# Redesigning a nanobody against a response regulator

The starting design is a nanobody modelled on a response regulator from Pseudomonadota.

Target: MTTSVGSHLHTHAHLDGTLSVGLPYARFFKTPIRKPVPQSEDALAAAQSRPLRVLLVEDSALIRRHLVALIEDTEGVTVSGEVDTEADAIAALQRDDFDAAVVDLQLREGSGFGVLQHLKANRPDVLAIVLTNSNTSAMRSRSMALGAHHFLDKSSEFDCVGELLEAMRKP

Starting nanobody: QVQLVESGGGLVQAGGSLRLSCAASGSDLSKSITGWYRQAPGKQRELVAAIFGSGKKLYADSVKGRFTLSRDNAKNTVYLQMNSLKPEDTAVYYCNVVNRGEYWGQGTQVTVSS

Predicted starting complex, target first:
């Protein structure tokens, strides 16, 4: 069920007045949201409550659906990009901002290793989490050498993705 | 080879309850993601709830508080308890298991009448 994940983030131009329920864009700076915040707390909340933006690099629509559900259950984290090839991942990383990427080593075209190489060379600011069925010591070693920060087995450590992203939220 | 057998669907009045079962053979559900999806006529299949190998559970907003997942490891079976059913819950419900492979059951019909 890939088609229901239509979406990249619908980011507003004004980061601190970002999406609220009800969709009115006029005067975002005055729109109350679920959590009204005094003005001095707005500056602090924006610095600490900005959603982490995650890129999923995974060729299985079903796995992506479960990853989106898992990740977006974590408060303050959103999936803002989904791609299923190395080339599309690199294009997304060049076009958009992300805080983390969840990368499968096996992709529809290309490989997750190519994505890791790109991240290390061009976006070292992005936390690289490998999530793969190819859990051998050789694959782990190669991924870590290419700059992966974490290496997770899809069958036994899938939900650790949420824990890692939550930890990133709480410095 | 993995086989998934759903059961427990049927016709129920609004406000009623049903319990769906997904019994698996050939796959250890305690080391898998088990999801319940549903597809209403003319709609896309949507995720309803999922339980991960660790026991973590996720629910769609539309069913939170009404539906409850559980897993019986001894029977290798995942259950979806559906309470306070609404006509919009009418759909074919599918069990799905993901580990190194991806597997689907044949589906069980749930019909909620007014």
């Amino acid at each position: 069920m890939t088609t229901s994940v239509g979406s990249h983030l619908h980011t507003h131009a004004h980061l601190d007045g970002t999406l609220s329920v009800g969709l009115p864009y006029a005067r975002f700076f005055k729109t109350p949201i679920r959590k009204p915040v005094p003005q001095s707390e707005d500056a602090l909340a924006a610095a600490q409550s900005r959603p982490l933006r995650v890129l999923l690099v995974e060729d299985s629509a079903l796995i992506r659906r479960h990853l989106v559900a898992l990740i977006e259950d974590t408060e303050g984290v959103t999936v803002s990009g989904e791609v299923d090839t190395e080339a599309d991942a690199i294009a997304a990383l060049q076009r958009d901002d992300f805080d983390a990427a969840v990368v499968d080593l096996q992709l529809r075209e290309g490989s997750g290793f190519g994505v890791l190489q790109h991240l290390k060379a061009n976006r070292p600011d992005v936390l690289a989490i490998v999530l793969t069925n190819s859990n051998t010591s050789a694959m782990r070693s190669r991924s870590m050498a290419l700059g992966a920060h974490h290496f997770l087995d899809k069958s036994s450590e899938f939900d650790c993705v949420g824990e890692l992203l939550e930890a990133m939220r709480k410095p | 080879q993995v086989q998934l057998v759903e059961s427990g669907g049927g016709l129920v009045q609004a406000g009623g309850s049903l319990r769906l079962s997904c019994a698996a053979s050939g796959s250890d559900l305690s080391k898998s993601i088990t999801g319940w999806y549903r597809q209403a006529p003319g709609k896309q299949r949507e995720l309803v709830a999922a339980i991960f190998g660790s026991g973590k559970k996720l629910y769609a907003d539309s069913v939170k508080g009404r539906f409850t997942l559980s897993r019986d490891n001894a029977k290798n079976t995942v259950y979806l308890q559906m309470n306070s059913l609404k006509p919009e819950d009418t759909a074919v419900y599918y069990c799905n298991v993901v580990n190194r492979g991806e597997y689907w059951g044949q589906g069980t019909q749930v019909t909620v009448s007014s």

Numbering is sequential, not by an antibody scheme. The nanobody lies along a target helix spanning L62 to D73. Its framework residues Y37 and W104 join CDR3 around target L62, while I33 in CDR1 touches target H66 and F158. CDR2 covers target L70, D73 and D159.

All structures and effects on binding here are computed, not measured. Each mutant is compared with the template, the best design so far. Swaps always refer to the nanobody.

## 1. V98H and R100I

In CDR3, V98 rests on target L62 and I63, while R100 pairs with target D153 and hydrogen-bonds to the N133 backbone. The predicted outcome is a large loss of binding. The mutant finds no reliable placement, so neither swap can be singled out.

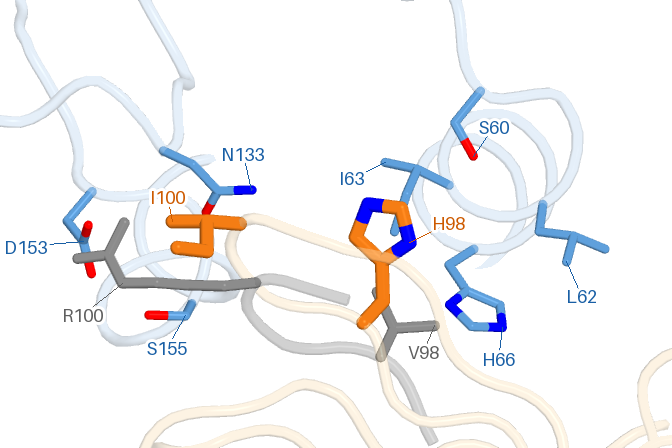
V98H and R100I near target L62, I63 and D153, with old side chains gray, new ones orange and target residues blue. These views use one predicted model apiece and draw its polar contacts as dashes; a bond that most other predictions lack is treated as absent in the text.

## 2. N96E and R100K

N96 in CDR3 touches target L62 and hydrogen-bonds to H66, and R100 pairs with target D153. Predicted binding trails far behind the template's. No clear binding mode emerges. Lysine preserves the positive charge, but glutamate may be costly to bury against a leucine.

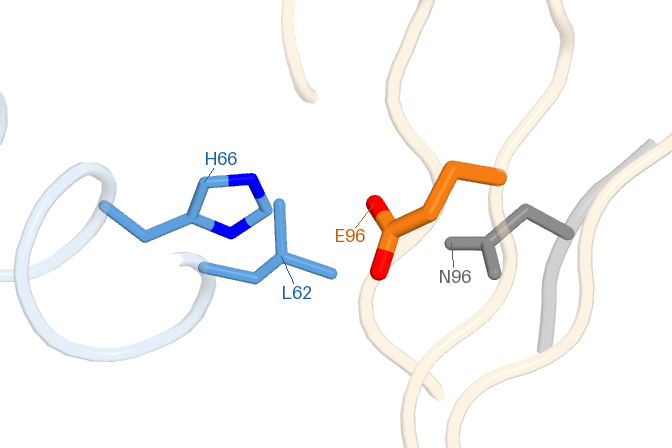
N96E beside target L62 and H66.

## 3. K56S and R100G

K56 in CDR2 lies on target L70 and pairs with D73, as R100 does with target D153. The mutant is predicted to bind far more loosely. Its position is unresolved; removing both salt bridges together may be too much for this template.

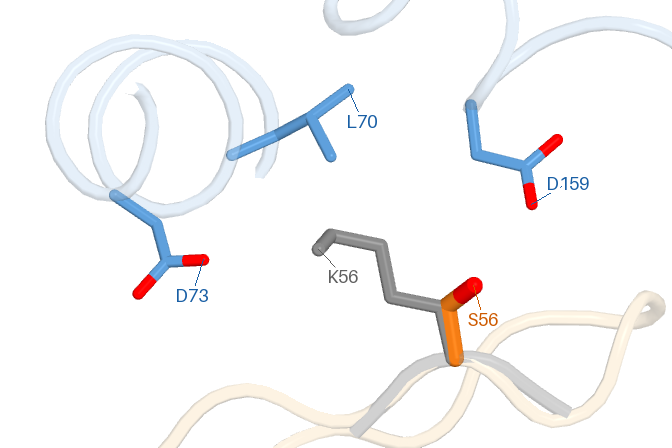
K56S near target L70 and D73, overlaid on the template's pose.

## 4. L58G and N96D

L58 in CDR2 covers target A69, L70 and D73, and N96 touches target L62 and H66. For predicted binding, the pair is strongly detrimental. No dependable complex results, plausibly because glycine removes hydrophobic cover while aspartate brings charge to L62.

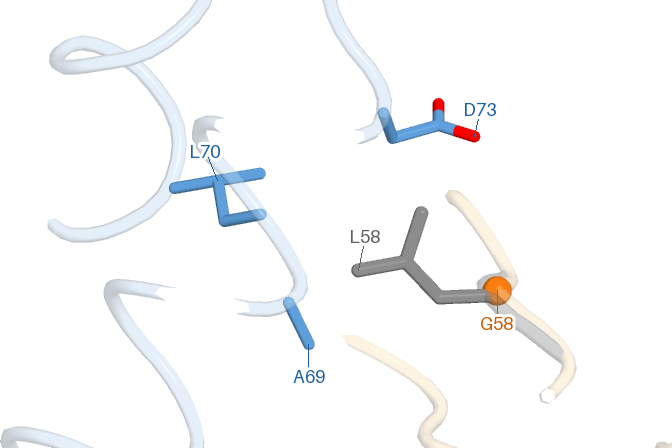
L58G near target A69, L70 and D73, overlaid on the template's pose.

## 5. S54G and R100G

S54 in CDR2 hydrogen-bonds to target D159, and R100 engages target N133 and D153. Computed affinity sinks far below the template's. G54 reaches D159 through its backbone, but G100 only grazes N133. The nanobody shifts and N96 loses its bond to target H66, suggesting a loosened CDR3.

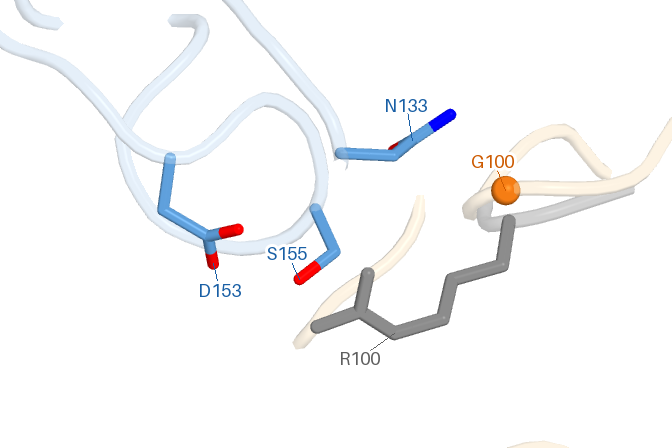
R100G near target N133, D153 and S155.

## 6. A50P and V98Y

A50 in CDR2 grazes target H66, and V98 rests on target L62 and I63. The predicted outcome is a gain in binding, and this mutant becomes the template.

Y98 keeps valine's contacts, reaches target K154 and hydrogen-bonds to N133, while P50 remains peripheral. Nanobody L47 now meets target H66 and N99 bonds to target S155, although N96 and E102 lose their hydrogen bonds. Tyrosine plausibly bridges the helix and neighboring loops, but proline may also contribute.

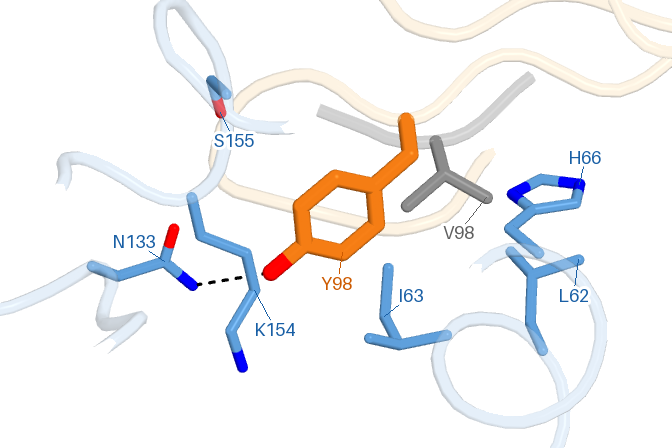
V98Y among target L62, I63, N133 and K154.

## 7. G53R and E102G

G53 in CDR2 has no lasting target contact, and E102 in CDR3 leans on target L62. Predicted binding falls well short of the template's. The placement is uncertain; arginine may crowd the interface, or glycine may uncover L62.

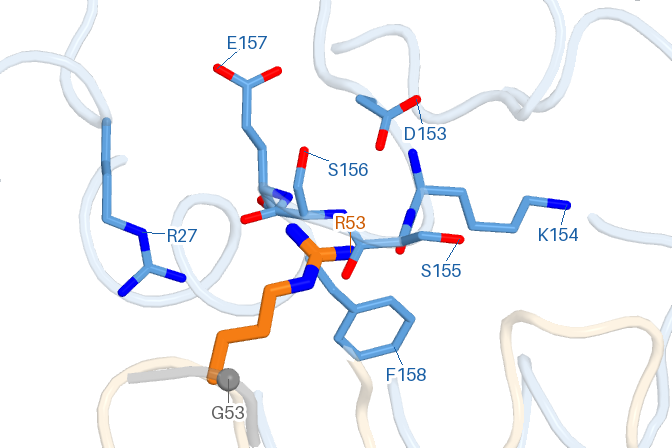
G53R near target S155, S156 and F158, overlaid on the template's pose.

## 8. N96L and R100G

N96 now touches only target L62, while R100 pairs with target D153 and bonds through its backbone to S155. The mutant is predicted to bind more tightly, and both swaps carry forward.

L96 offers L62 a hydrophobic partner, which probably suits it better than an amide. G100 retains the backbone bond, though N99 loses its own bond to S155. The arginine's salt bridge appears dispensable here, although R100G fared badly in other combinations.

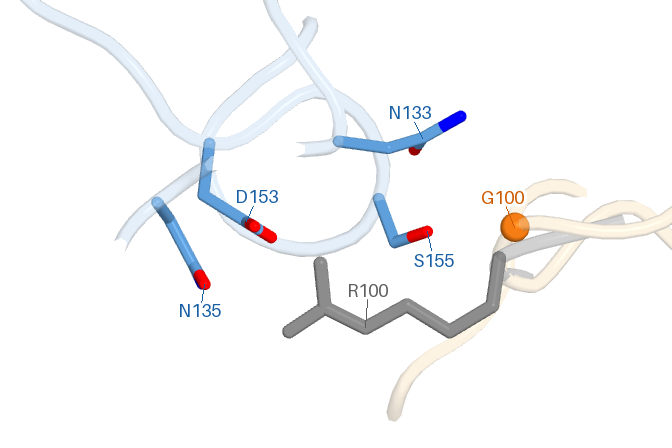
R100G near target D153 and S155.

## 9. Y98D and E102L

Y98 contacts target I63, K154 and N133, and E102 touches target L62. As far as predicted binding goes, the swaps are very harmful. No stable arrangement is found. Aspartate probably cannot span tyrosine's site, and leucine's effect cannot be separated.

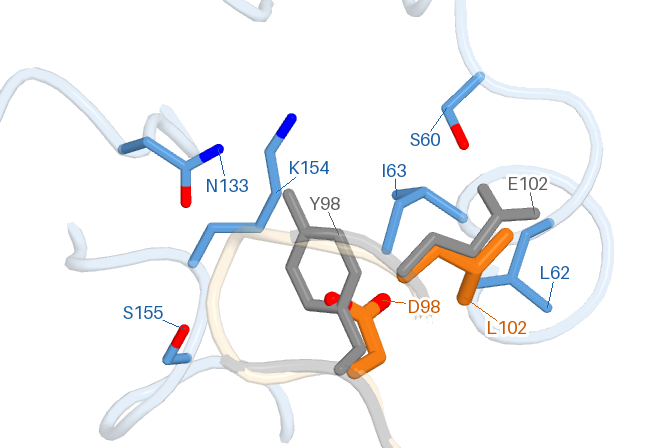
Y98D and E102L near target L62, I63 and N133, overlaid on the template's pose.

## 10. L96V and N99S

L96 sits against target L62, and N99 in CDR3 brushes target S155. Computed affinity stays about level, so the template stands. V96 still meets L62, S99 makes no persistent contact, and hydrogen bonds to target H66 and D159 rearrange. A smaller aliphatic side chain seems adequate at 96.

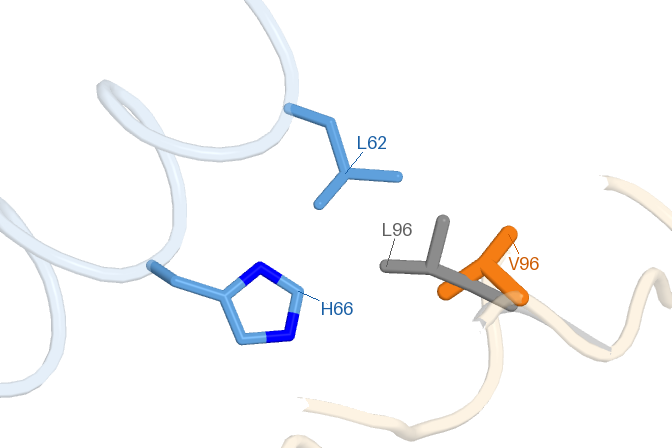
L96V beside target L62 and H66, with the template overlaid on the new pose.

## 11. K31S and L58H

K31 in CDR1 grazes target S155, and L58 lies on target A69 and D73. The predicted outcome is a loss of binding. S31 remains marginal. H58 hydrogen-bonds to D73 and the A69 backbone, but nanobody K56 loses its salt bridge to D73. The new bonds may not repay the cost of burying a polar ring.

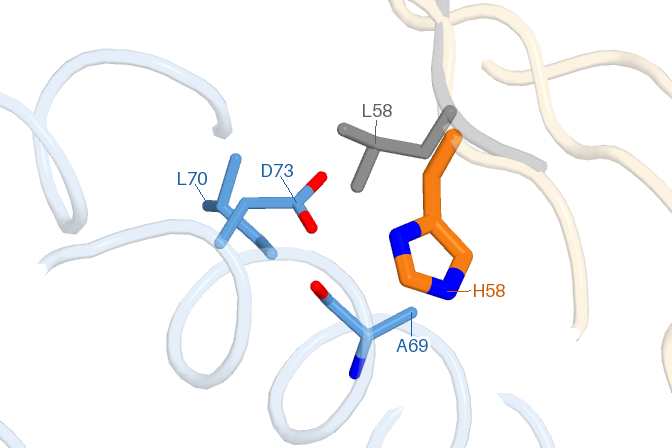
L58H against target A69, L70 and D73.

## 12. L58D and L96F

L58 covers target A69 and D73, and L96 touches target L62. Predicted binding lags far behind the template's. No convincing complex forms. Aspartate may repel D73, and phenylalanine may be too bulky beside L62.

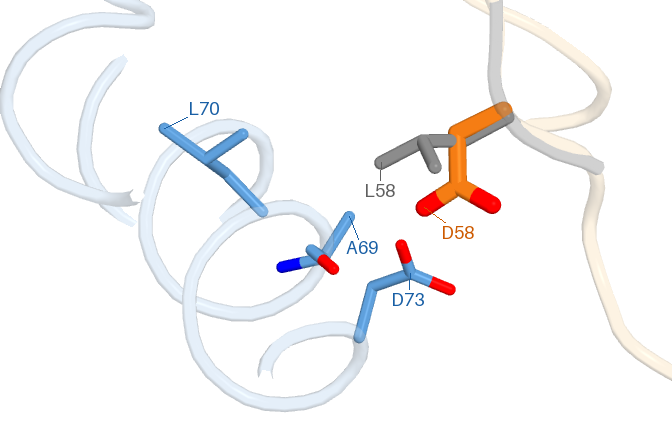
L58D near target A69 and D73, overlaid on the template's pose.

## 13. F52M and Y98T

F52 in CDR2 spans target L70, F158 and D159, while Y98 contacts target I63, K154 and N133. A much looser binder is predicted. In a shifted pose, M52 touches only L70 and T98 only L62, and G100 loses its bond to target S155. Both aromatic rings probably supply reach that their replacements lack.

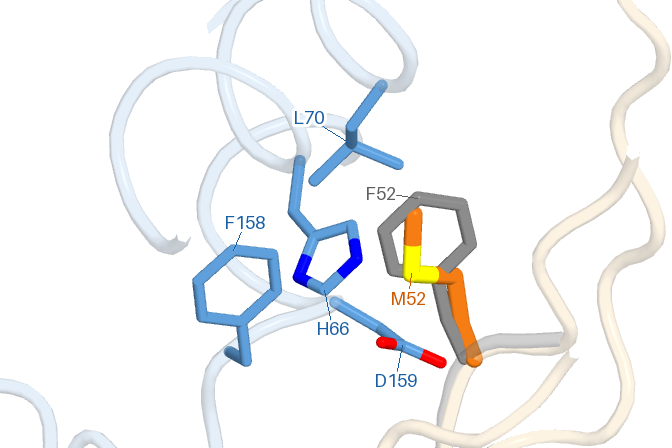
F52M near target L70, F158 and D159, with the template overlaid on the new pose.

## 14. S54L and K56G

S54 hydrogen-bonds to target D159, and K56 touches target L70 and pairs with D73. For predicted binding, the swaps are beneficial, and they enter the template.

The nanobody shifts, L54 lies against D159, and the backbones of both new residues hydrogen-bond to it. Glycine's flexibility may let the loop cradle this carboxylate, outweighing the lost salt bridge.

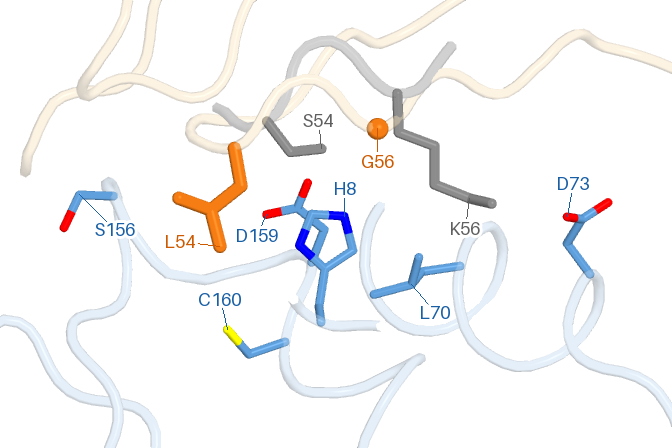
S54L and K56G near target L70, D73 and D159.

## 15. K31T and Y98F

K31 brushes target S155 and S156. Y98 touches target I63, K154 and S155 and hydrogen-bonds to N133. Computed affinity drops far below the template's.

T31 stays peripheral. F98 occupies much the same site but cannot bond to N133, and nanobody L47 and P50 leave target H66. This suggests that the hydroxyl matters, although K31T is not excluded.

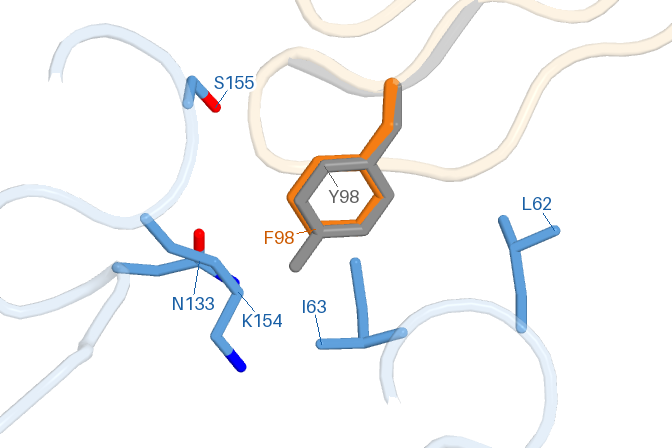
Y98F near target I63, N133 and K154, with the template overlaid on the new pose.

## 16. G53H and G56H

G53 skims target S155, S156 and D159, and the G56 backbone bonds to D159. The predicted outcome is a large loss of binding. H53 gains hydrogen bonds to S155 and D159, but H56 merely touches D159 and the pose moves. Bulky rings may distort a loop that fits closely with glycines.

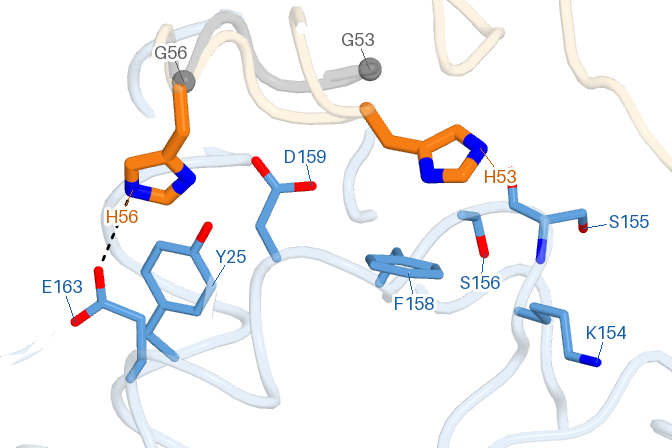
G53H and G56H near target S155, S156 and D159, with the template overlaid on the new pose.

## 17. K31E and L96T

K31 grazes target S155 and S156, and L96 meets target L62. Predicted binding is far weaker than the template's.

E31 remains marginal and T96 still touches L62, but the nanobody shifts, drawing Y37 off target L62 and L58 off target L70. Since the similarly shaped valine was tolerated, threonine's polarity is a suspect, as is the charge reversal at 31.

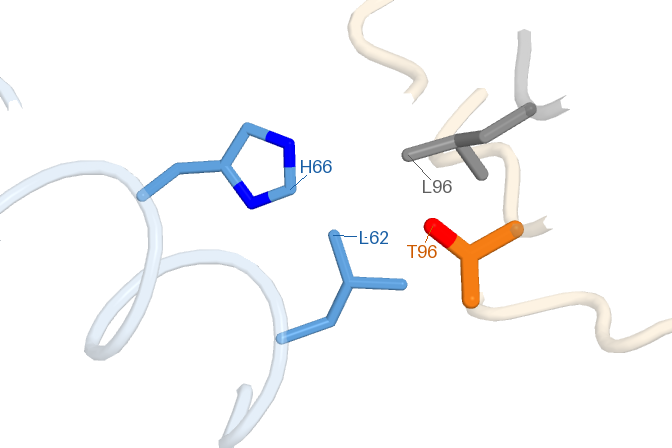
L96T beside target L62 and H66.

## 18. L58V and Y98E

L58 covers target A69, L70 and D73, while Y98 links target I63 to N133, K154 and S155. The mutant is predicted to bind far more loosely. It has no well-defined placement. Valine shortens the reach to the helix, and glutamate likely suits I63 poorly.

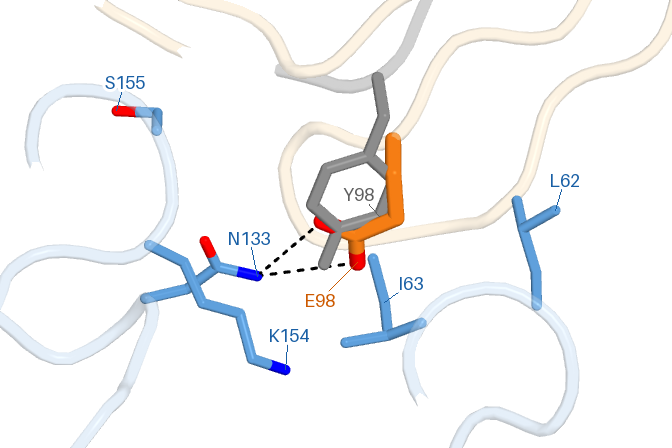
Y98E near target I63, N133 and K154.

## What this target wants

The best design is mutant 14, carrying A50P, S54L, K56G, N96L, V98Y and R100G. Its interface is confidently modelled, and its predicted binding far exceeds the starting design's.

Final nanobody: QVQLVESGGGLVQAGGSLRLSCAASGSDLSKSITGWYRQAPGKQRELVAPIFGLGGKLYADSVKGRFTLSRDNAKNTVYLQMNSLKPEDTAVYYCLVYNGGEYWGQGTQVTVSS

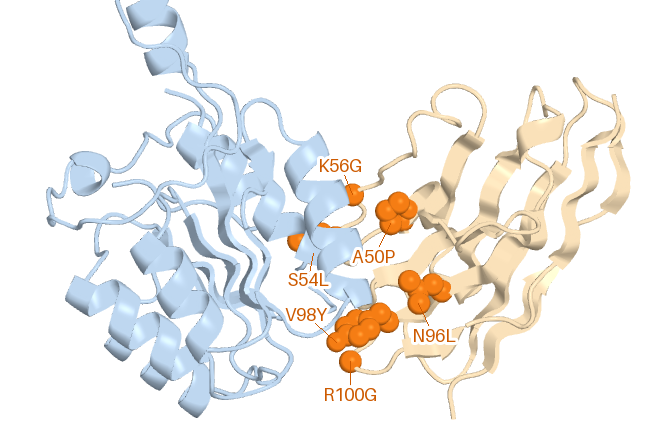
The final complex, with the target pale blue, the nanobody pale orange and changed side chains as orange spheres.

The predictions favor hydrophobic cover along the target helix. Target L62 suits leucine or valine at nanobody position 96, alongside Y37, E102 and W104. Nanobody I33, L47 and P50 surround target H66, F52 spans target L70 and F158, and leucine at 58 covers target A69 to D73.

They also favor tyrosine at 98, with its ring on target I63 and K154 and its hydroxyl toward N133. Target D159 is well served by backbone hydrogen bonds from nanobody L54 and G56, and neither starting salt bridge proves necessary.

The predictions disfavor acidic residues at 58, 96 and 98, bulk at 53, and loss of the aromatic rings at 52 and 98. Because every mutant combines swaps, these preferences remain inferences.